# Supplementary Note: Side-chain preferences at a tryptophan-marked site on a DUF429 domain protein

## The target surface and the starting template

An exposed tryptophan is the most distinctive feature of the site examined here. It sits in a loop of a DUF429 domain-containing protein from the Terrabacteria group, beside a helix that offers small and greasy side chains interrupted by acidic ones. The binder is a 74-residue minibinder. All structures and all changes in binding described below were computed, and none was measured.

Target sequence: MGSRLEAFHTPPAPGCAGSPVVGVDACRTGWVAVALCEEGRFAGADTAGGLSELLGRFPDAAVVAVDMPLGMLTAGWREAEALAVAMVAPHRSRVFPVPPREVWEADDYDDANLRCRARTGQGLSRQTWGLAAKLREANACRDGGDHRLNEVHPEVSFAAVNRGRPVAWSKKSWNGQAVRRRLLEDQGIVLPDDLGPAGRVPPDDVLDAAVAAWSARRIALGAARSLPDPPQEADTGLRAAIWY

Starting binder sequence: FDFDDDDDDDDFDSDFDLDAFLDFLSRSLSPSDLVNLYWKAYNLFGDDEDADEFLEELLEMFMNALAANNRRRR

Predicted structure:
Amino acid sequence: MGSRLEAFHTPPAPGCAGSPVVGVDACRTGWVAVALCEEGRFAGADTAGGLSELLGRFPDAAVVAVDMPLGMLTAGWREAEALAVAMVAPHRSRVFPVPPREVWEADDYDDANLRCRARTGQGLSRQTWGLAAKLREANACRDGGDHRLNEVHPEVSFAAVNRGRPVAWSKKSWNGQAVRRRLLEDQGIVLPDDLGPAGRVPPDDVLDAAVAAWSARRIALGAARSLPDPPQEADTGLRAAIWY
Amino acid sequence: FDFDDDDDDDDFDSDFDLDAFLDFLSRSLSPSDLVNLYWKAYNLFGDDEDADEFLEELLEMFMNALAANNRRRR
Repeated sequence: MGSRLEAFHTPPAPGCAGSPVVGVDACRTGWVAVALCEEGRFAGADTAGGLSELLGRFPDAAVVAVDMPLGMLTAGWREAEALAVAMVAPHRSRVFPVPPREVWEADDYDDANLRCRARTGQGLSRQTWGLAAKLREANACRDGGDHRLNEVHPEVSFAAVNRGRPVAWSKKSWNGQAVRRRLLEDQGIVLPDDLGPAGRVPPDDVLDAAVAAWSARRIALGAARSLPDPPQEADTGLRAAIWY
Repeated sequence: FDFDDDDDDDDFDSDFDLDAFLDFLSRSLSPSDLVNLYWKAYNLFGDDEDADEFLEELLEMFMNALAANNRRRR
């Protein structure tokens, strides 16, 4: 297969080069990425079954934003999610609390639920446990040496694009996707109609990767903010925060 | 919080009530304690629209406690 990313990618104009930032979202078949050039315009999209494989296609990226928790506490719930709930209110269900690291090391839901009760005083929802495979994969990728990864939450990023107001329409709805696309276009991010192999990915996952890339660019420019600020201390050497 | 007190002495009034109580809790509980309290309440009452205002008050308490904590850090 020739690289479909290269087929989308027009040669950079003067001052628009490479793919210095990438946004990533999980999808049913793996992961989807959207890259932006230095000027913050669309530079390509791709998809792969594995995160490390996908990120290997963007060797020049300095910052990668991924919709996955990357900093876990040893006990209790993260401040990041409560702040995210406040930012996307009244759409509280868009945010799920992230339990401590030990929970994600469990073999199955029943074991995870017991660990969660031990470390937080509460049980674990099956919806949150549904993230486990992707969460482990993203954390393994960082632990394996990919230090470009930064945690984002696309609905927080969209609220930031929209001057602090969450998009009222669901990302699954026609209107919700239209509004999100328009918000990205107002930022100079115009997604082409044909994304090649990435075009098989549901539109909401593509839009989420695109706004993650918008946040990755703000991180690269030193303009990003975090929930909380300063980031909460997590396991040794890690921070617990959502960037936007 | 339902801390109305109609005693003749009325040591518990509206100026002393919810806002003062929330400020006191913010100084007494860590941001981490308050976030854990929020998720416990959400787990118990999150699907109940009658509880929306209560959940918003807990979240506001957390944010106030976090802001107060940050000011103390200079």

The tryptophan is target Trp77. Next to it runs a target helix carrying Glu79, Glu81, Ala82, Leu83, Val85, Ala86 and Arg92, and further loops contribute Pro97, Gly121, Gln122 and Asp229. The starting binder met this surface with two helices. From helix 3, Val35, Asn36 and Trp39 lay against Trp77, Lys40 reached Gln122, and Tyr42 rested on Arg92. From helix 4, Leu59, Phe62, Met63 and Leu66 covered the nonpolar stretch from Ala82 to Ala86, while Asp52 formed a salt bridge with Arg92 and Asn70 hydrogen-bonded to the backbone of Asp229. Each round below was compared with the template, meaning the best design at that point.

## Helix 3 beside Arg92

The Tyr42 to Val substitution was predicted to boost affinity for the target, by a plain margin. Tyr42 had rested on target Arg92, and Val42 still did. Elsewhere, the Trp39 backbone gained a hydrogen bond to Gln122, and the Lys40 side chain gained one to the backbone of Gly121. The likely inference is that a smaller nonpolar side chain was enough beside Arg92, whose charge was already met by binder Asp52. Val42 was carried forward into the template.

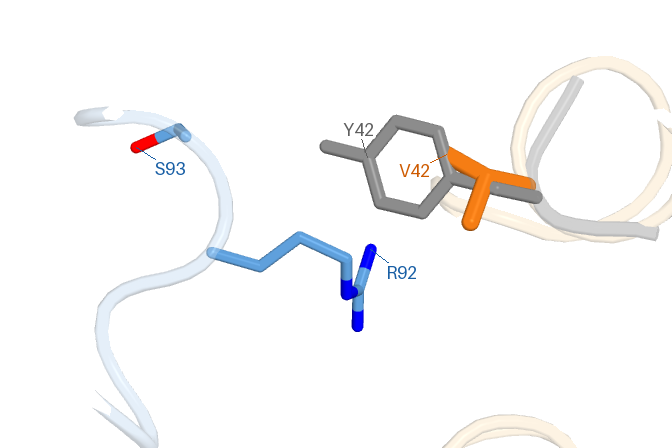
Tyr42 to Val on the binder, with the old side chain in gray, the new one in orange, and target residues Arg92 and Ser93 in blue. In every panel, a dashed line is a polar contact in that particular model; a bond that most other predictions lack is treated as absent in the text.

## The nonpolar face of helix 4

With Phe62 to Ala introduced, what we saw was much looser predicted binding. In the template, Phe62 covered target Glu79, Ala82 and Leu83 from helix 4, and Ala62 held no lasting contact with any of them. New contacts from Val35 to Ala82 and from Asn70 to Pro230 did not make up for this, and the Trp39 backbone hydrogen bond to Gln122 disappeared. Alanine was probably too small to replace the buried nonpolar bulk. The template was unchanged.

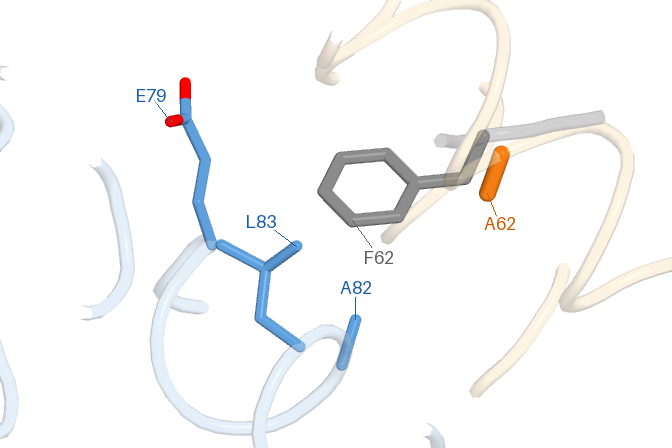
Phe62 to Ala on the binder, beside target residues Glu79, Ala82 and Leu83.

In comparison to the template, the binder carrying Phe62 to Tyr showed a large predicted loss of affinity for the target. The aromatic ring was retained and only a hydroxyl was added, yet the model gave no reliable placement of the variant, so its new contacts could not be read. A plausible inference is that the added polar group was unwelcome where Phe62 had met nonpolar Ala82 and Leu83. Phe62 stayed.

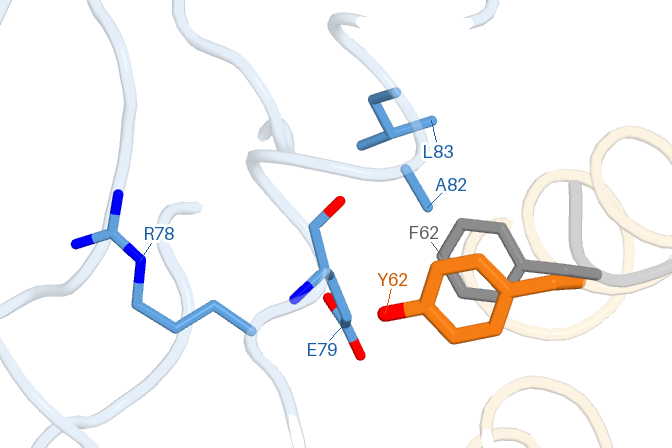
Phe62 to Tyr on the binder, laid onto the earlier design's pose, with target residues Arg78, Glu79, Ala82 and Leu83.

The Leu59 to Trp substitution was predicted to compromise affinity for the target severely. Leu59, one helical turn before Phe62, had nestled against target Ala82, Val85 and Ala86. The tryptophan variant had no dependable modelled position, which left nothing certain to compare. Size offers the simplest inference: the large double ring may have been too bulky for a place that leucine filled. Leu59 was kept.

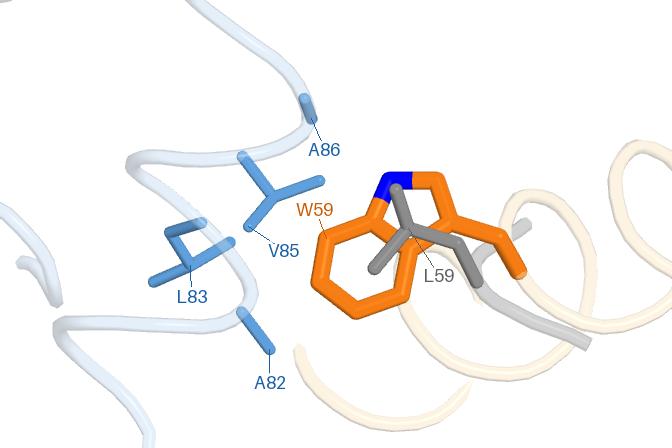
Leu59 to Trp on the binder, laid onto the earlier design's pose, with target residues Ala82, Leu83, Val85 and Ala86.

## The Gln122 and Trp77 edges of helix 3

With Asn43 to His introduced, what we saw was steady predicted binding. Asn43, near the end of helix 3, had made only slight contact with target Gln122, whereas His43 lay firmly against it. The Trp39 backbone hydrogen bond to the same glutamine was lost. The gain and the loss may have offset each other. Asn43 remained in the template.

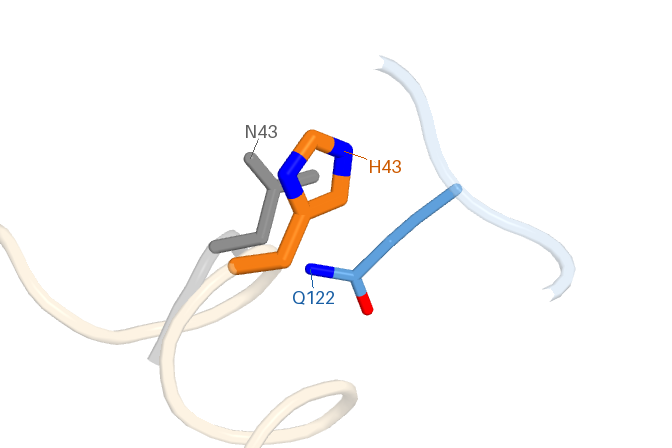
Asn43 to His on the binder, beside target residue Gln122.

In comparison to the template, the binder carrying Asn36 to Asp together with Leu55 to Ile showed a large predicted loss of affinity for the target. The Asn36 side chain had hydrogen-bonded to the backbone of target Trp77 and rested on that residue. Asp36 kept the hydrogen bond but not the wider contact. Residue 55, on helix 4, grazed Arg92 both before and after. The whole pose shifted, costing the hydrogen bonds from Trp39 and Lys40 and the contact of Leu59 with Val85. The new negative charge at position 36 may have contributed, but the pair was never separated. Neither change was kept.

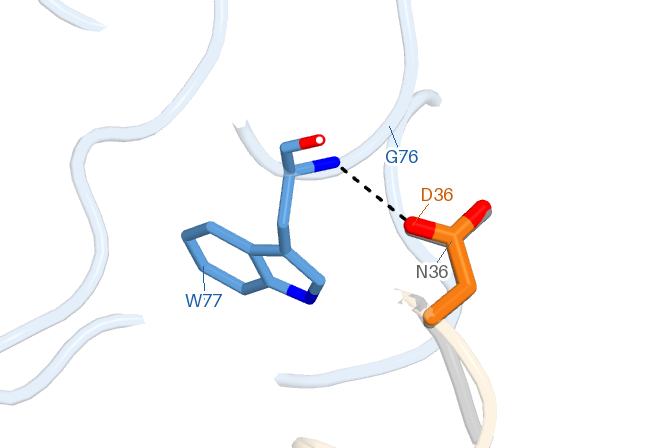
Asn36 to Asp on the binder, beside target residues Gly76 and Trp77.

The Asn36 to Gly substitution was predicted to spare affinity for the target. Glycine has no side chain with which to hydrogen-bond, and only faint contact with target Trp77 and Gln122 remained. Since binding was predicted to hold, the asparagine's hydrogen bond and contact with Trp77 were probably worth little overall. Asn36 nevertheless stayed in the template.

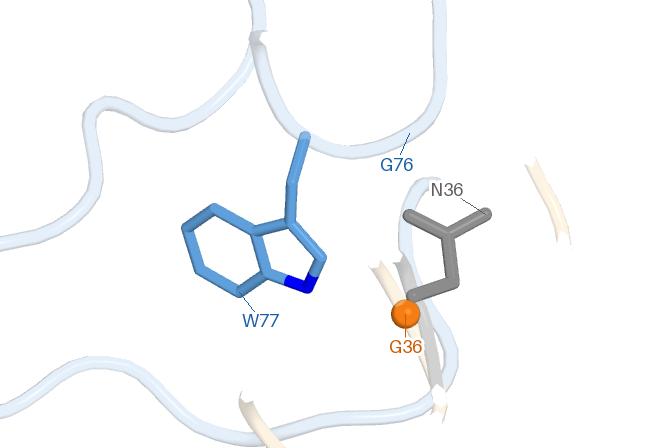
Asn36 to Gly on the binder, beside target residues Gly76 and Trp77.

## Paired changes across the two helices

With Asn43 to Asp and Leu66 to Phe introduced together, what we saw was much looser predicted binding. Asp43 touched target Gln122 as lightly as Asn43 had. On helix 4, Leu66 had lain against Leu83, and Phe66 reached Glu79 and Pro228 as well. Val35 also gained contact with Glu79, while the Lys40 side chain lost its hydrogen bond to the backbone of Gly121. More contact thus came with a worse prediction, which the contacts do not explain, and neither substitution can be singled out. The template kept Asn43 and Leu66.

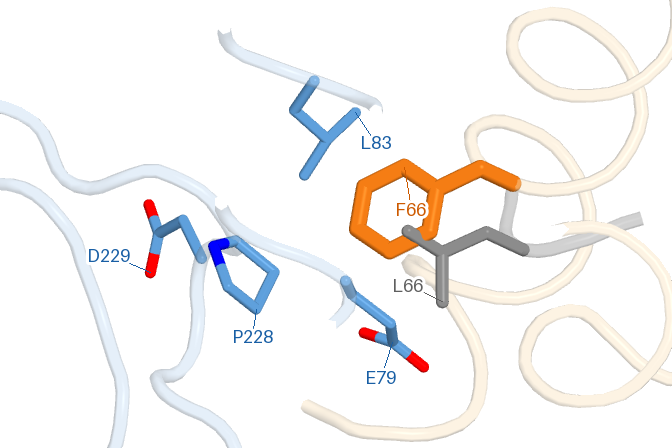
Leu66 to Phe on the binder, beside target residues Glu79, Leu83, Pro228 and Asp229.

In comparison to the template, the binder carrying Tyr38 to Pro and Lys40 to Val showed a large predicted loss of affinity for the target. Tyr38 had only brushed target Val85 and Arg92. Lys40 had made two hydrogen bonds, one from its side chain to the backbone of Gly121 and one from its own backbone to Gln122. The variant's placement was too uncertain to yield contacts. Proline commonly disrupts helices, and position 38 lies within helix 3, so it is a reasonable suspect, though the pair does not prove it. Both original residues stayed.

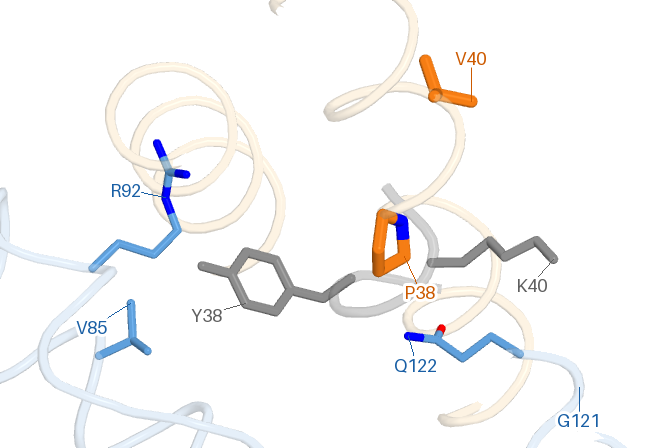
Tyr38 to Pro and Lys40 to Val on the binder, laid onto the earlier design's pose, with target residues Val85, Arg92, Gly121 and Gln122.

The Phe62 to Val substitution was predicted to spare affinity for the target. Where Phe62 had covered Glu79, Ala82 and Leu83, Val62 made only a light touch on Ala82, and the Lys40 side-chain hydrogen bond to the backbone of Gly121 was lost. Valine is nonpolar and bulkier than the alanine tried earlier, which may be why it was tolerated, although its few contacts would not have foretold this. Phe62 was retained.

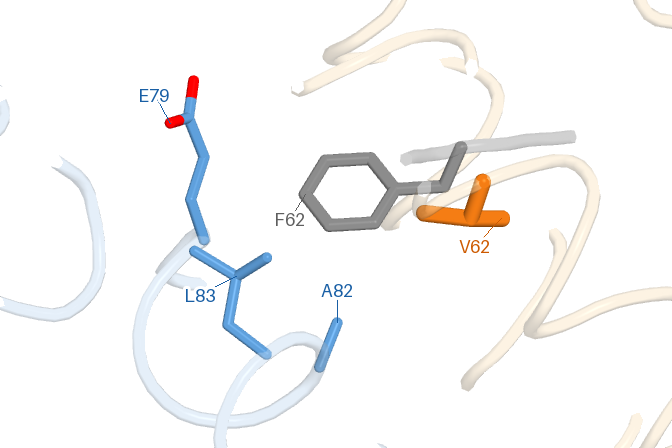
Phe62 to Val on the binder, beside target residues Glu79, Ala82 and Leu83.

With Asn36 to Gln and Leu59 to Arg introduced together, what we saw was much looser predicted binding. The template's Asn36 bonded to the backbone of target Trp77, and its Leu59 lay against Ala82, Val85 and Ala86. No trustworthy arrangement emerged for either replacement. A charged arginine among those nonpolar target side chains is a likely source of trouble, but the glutamine was not tested apart from it. The template stood.

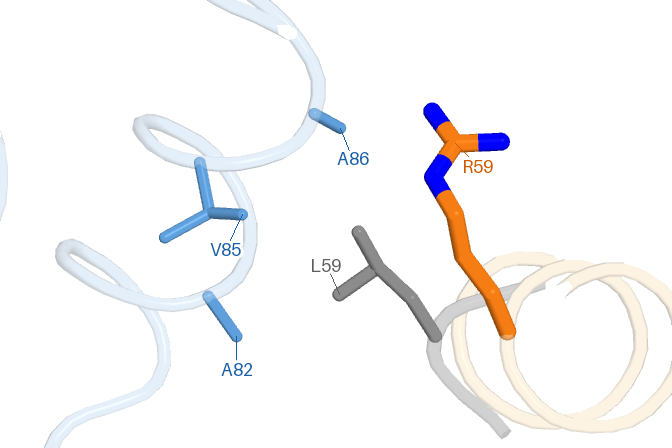
Leu59 to Arg on the binder, laid onto the earlier design's pose, with target residues Ala82, Val85 and Ala86.

## The start of helix 3 against Trp77 and Glu79

In comparison to the template, the binder carrying Pro31 to Ser and Val35 to Leu showed a plain predicted gain in affinity for the target. Pro31 had skimmed target Glu79, and Ser31 held no lasting contact. Val35 had only light contact with Trp77, Arg78 and Ala82, whereas Leu35 settled against Trp77 and Glu79. This came despite the loss of Asn36's hydrogen bond and contact with Trp77 and of the Trp39 backbone hydrogen bond to Gln122. Leucine's larger nonpolar side chain may have suited the tryptophan better, but the share due to Ser31 is unknown. Both substitutions joined Val42 in the template.

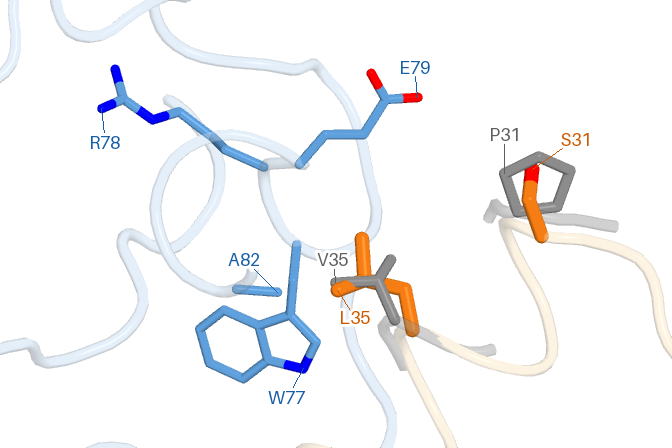
Pro31 to Ser and Val35 to Leu on the binder, beside target residues Trp77, Arg78, Glu79 and Ala82.

## The far end of helix 4 and the outer positions

The Ser30 to Thr and Asn70 to Arg substitutions, made together, were predicted to spare affinity for the target. Residue 30, in a loop, had no lasting target contact in either form. Near the end of helix 4, the Asn70 side chain had hydrogen-bonded to the backbone of target Asp229. Arg70 kept such a bond and also lay against Pro228 and Asp229. The extra contact brought no predicted benefit, perhaps because the essential hydrogen bond was already present. Neither change was adopted.

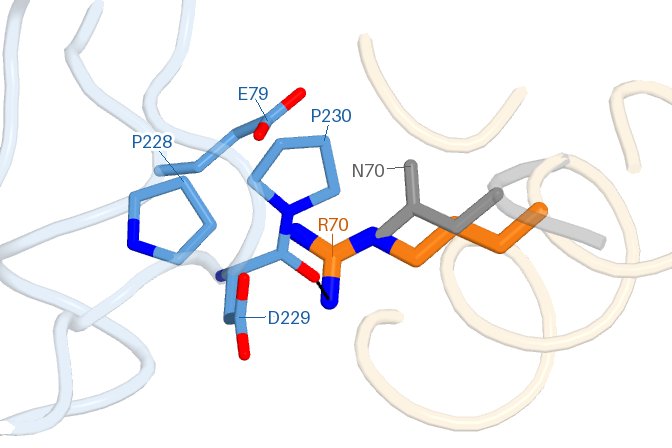
Asn70 to Arg on the binder, beside target residues Glu79, Pro228, Asp229 and Pro230.

With Asp50 to Ala introduced, what we saw was steady predicted binding. This helix 4 residue had no lasting contact with the target as aspartate and none as alanine. Removing a charge that far from the interface would be expected to matter little. Asp50 stayed.

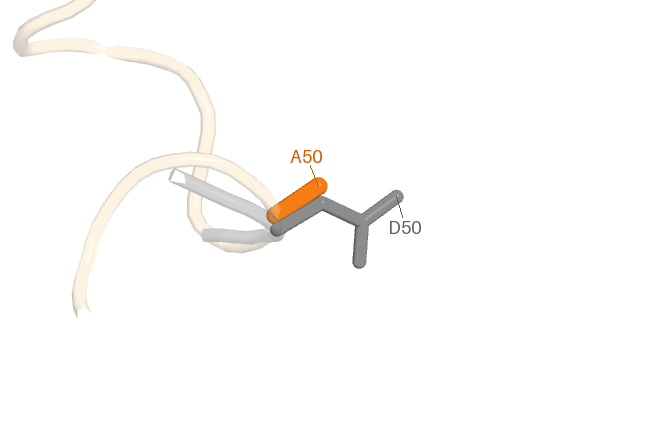
Asp50 to Ala on the binder, with no target residue close enough to be drawn.

## Lys40 and its neighbours

In comparison to the template, the binder carrying Tyr38 to Phe and Lys40 to Ala showed no predicted change in affinity for the target. Phe38 gained contact with target Ala82, where Tyr38 had only brushed Val85 and Arg92. Ala40 gave up the lysine's contact with Gly121 but kept the backbone hydrogen bond to Gln122, which does not depend on a long side chain. That retained bond may help explain the steady result. The template was unchanged.

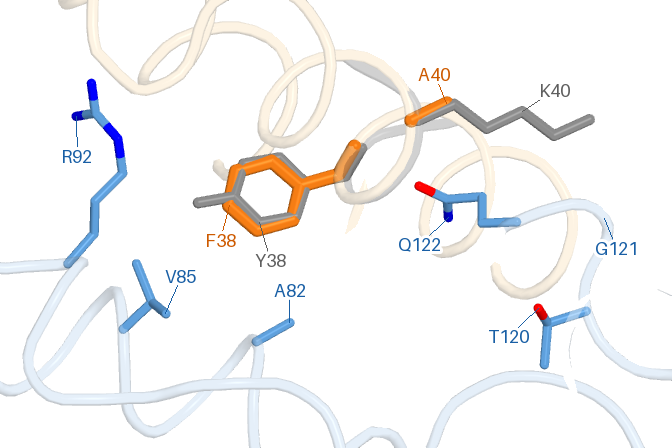
Tyr38 to Phe and Lys40 to Ala on the binder, beside target residues Ala82, Val85, Arg92, Thr120, Gly121 and Gln122.

The Lys40 to Arg and Leu59 to Gln substitutions, made together, were predicted to compromise affinity for the target severely. Arg40 kept the backbone hydrogen bond to Gln122 but lost contact with Gly121. Gln59 formed a side-chain hydrogen bond to the backbone of Ala82 and still lay against Ala86, but no longer against Val85. The pose shifted, and a new salt bridge between binder Arg73 and target Glu79 did not rescue it. Polar glutamine in a nonpolar setting is a plausible cause, though the two changes were not separated. Both originals were kept.

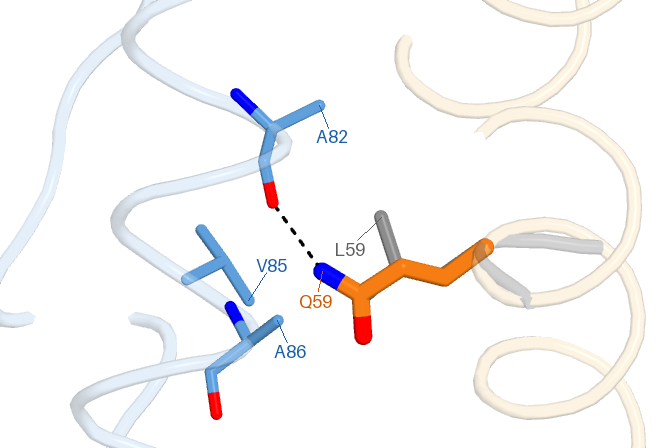
Leu59 to Gln on the binder, beside target residues Ala82, Val85 and Ala86.

With Lys40 to Ala introduced alone, what we saw was steady predicted binding. Ala40 no longer contacted target Gly121, but it lay against Gln122 and preserved the backbone hydrogen bond there. The lysine side chain therefore appears dispensable in the model. Lys40 remained in the template.

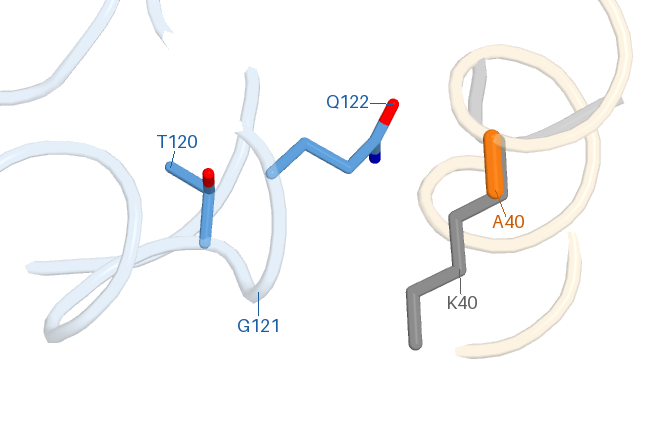
Lys40 to Ala on the binder, beside target residues Thr120, Gly121 and Gln122.

## The final template

The best design overall carried Ser31, Leu35 and Val42, and was predicted to bind far better than the starting binder. Its modelled interface was confident.

Final binder sequence: FDFDDDDDDDDFDSDFDLDAFLDFLSRSLSSSDLLNLYWKAVNLFGDDEDADEFLEELLEMFMNALAANNRRRR

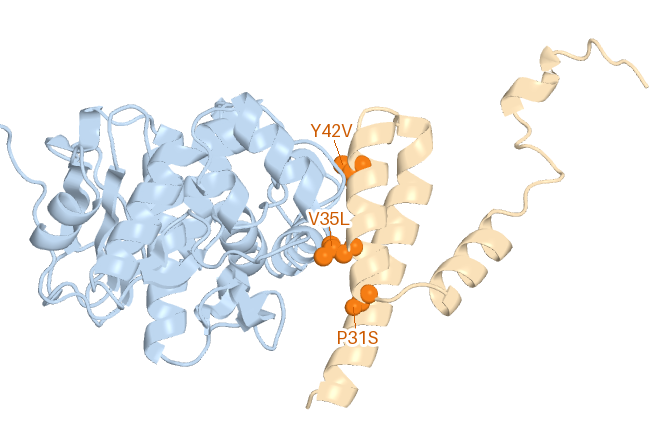
The whole final complex, with the target in pale blue, the binder in pale orange, and the side chains that differ from the start shown as orange spheres.

## What this target wants from a binder

The predictions favored a nonpolar core facing the target helix from Ala82 to Ala86. Leucine at binder position 59 was the clearest requirement: tryptophan alone was predicted to be far worse, and arginine and glutamine each appeared in a pair that fared equally badly. Position 62 called for nonpolar bulk, with phenylalanine and valine predicted to serve about equally, while alanine and tyrosine were strongly disfavored. At position 66, leucine is the safer choice, since phenylalanine was tried only alongside Asp43, in a pair that lost heavily. Met63 contributed to the same surface but was never varied.

Around target Trp77 and Glu79, the predictions favored leucine at position 35, with the caveat that it arrived together with Ser31. Trp39 spanned Trp77, Glu81, Val85 and Pro97 throughout and was never tested, so keeping it is prudent rather than proven. Position 36 did not need its asparagine side chain, as glycine was tolerated in the template of that time. Aspartate and glutamine there occurred only in losing pairs and remain suspect.

Beside target Arg92, a small nonpolar valine at position 42 was preferred to tyrosine, while Asp52 supplied the opposite charge through a salt bridge that was not itself tested. At the Gln122 edge, alanine could replace Lys40, whose backbone hydrogen bond survived the change. Histidine at 43 was also tolerated. At the far end, either asparagine or arginine at position 70 could hydrogen-bond to the backbone of Asp229, the arginine having been tried with Thr30.

What the predictions advise against is polar or charged side chains at the buried helix 4 positions, oversized rings at position 59, and proline within helix 3, the last resting on a single paired test. They also caution against counting contacts as a guide: some variants gained contacts and were predicted to bind far worse, while others lost them at no predicted cost.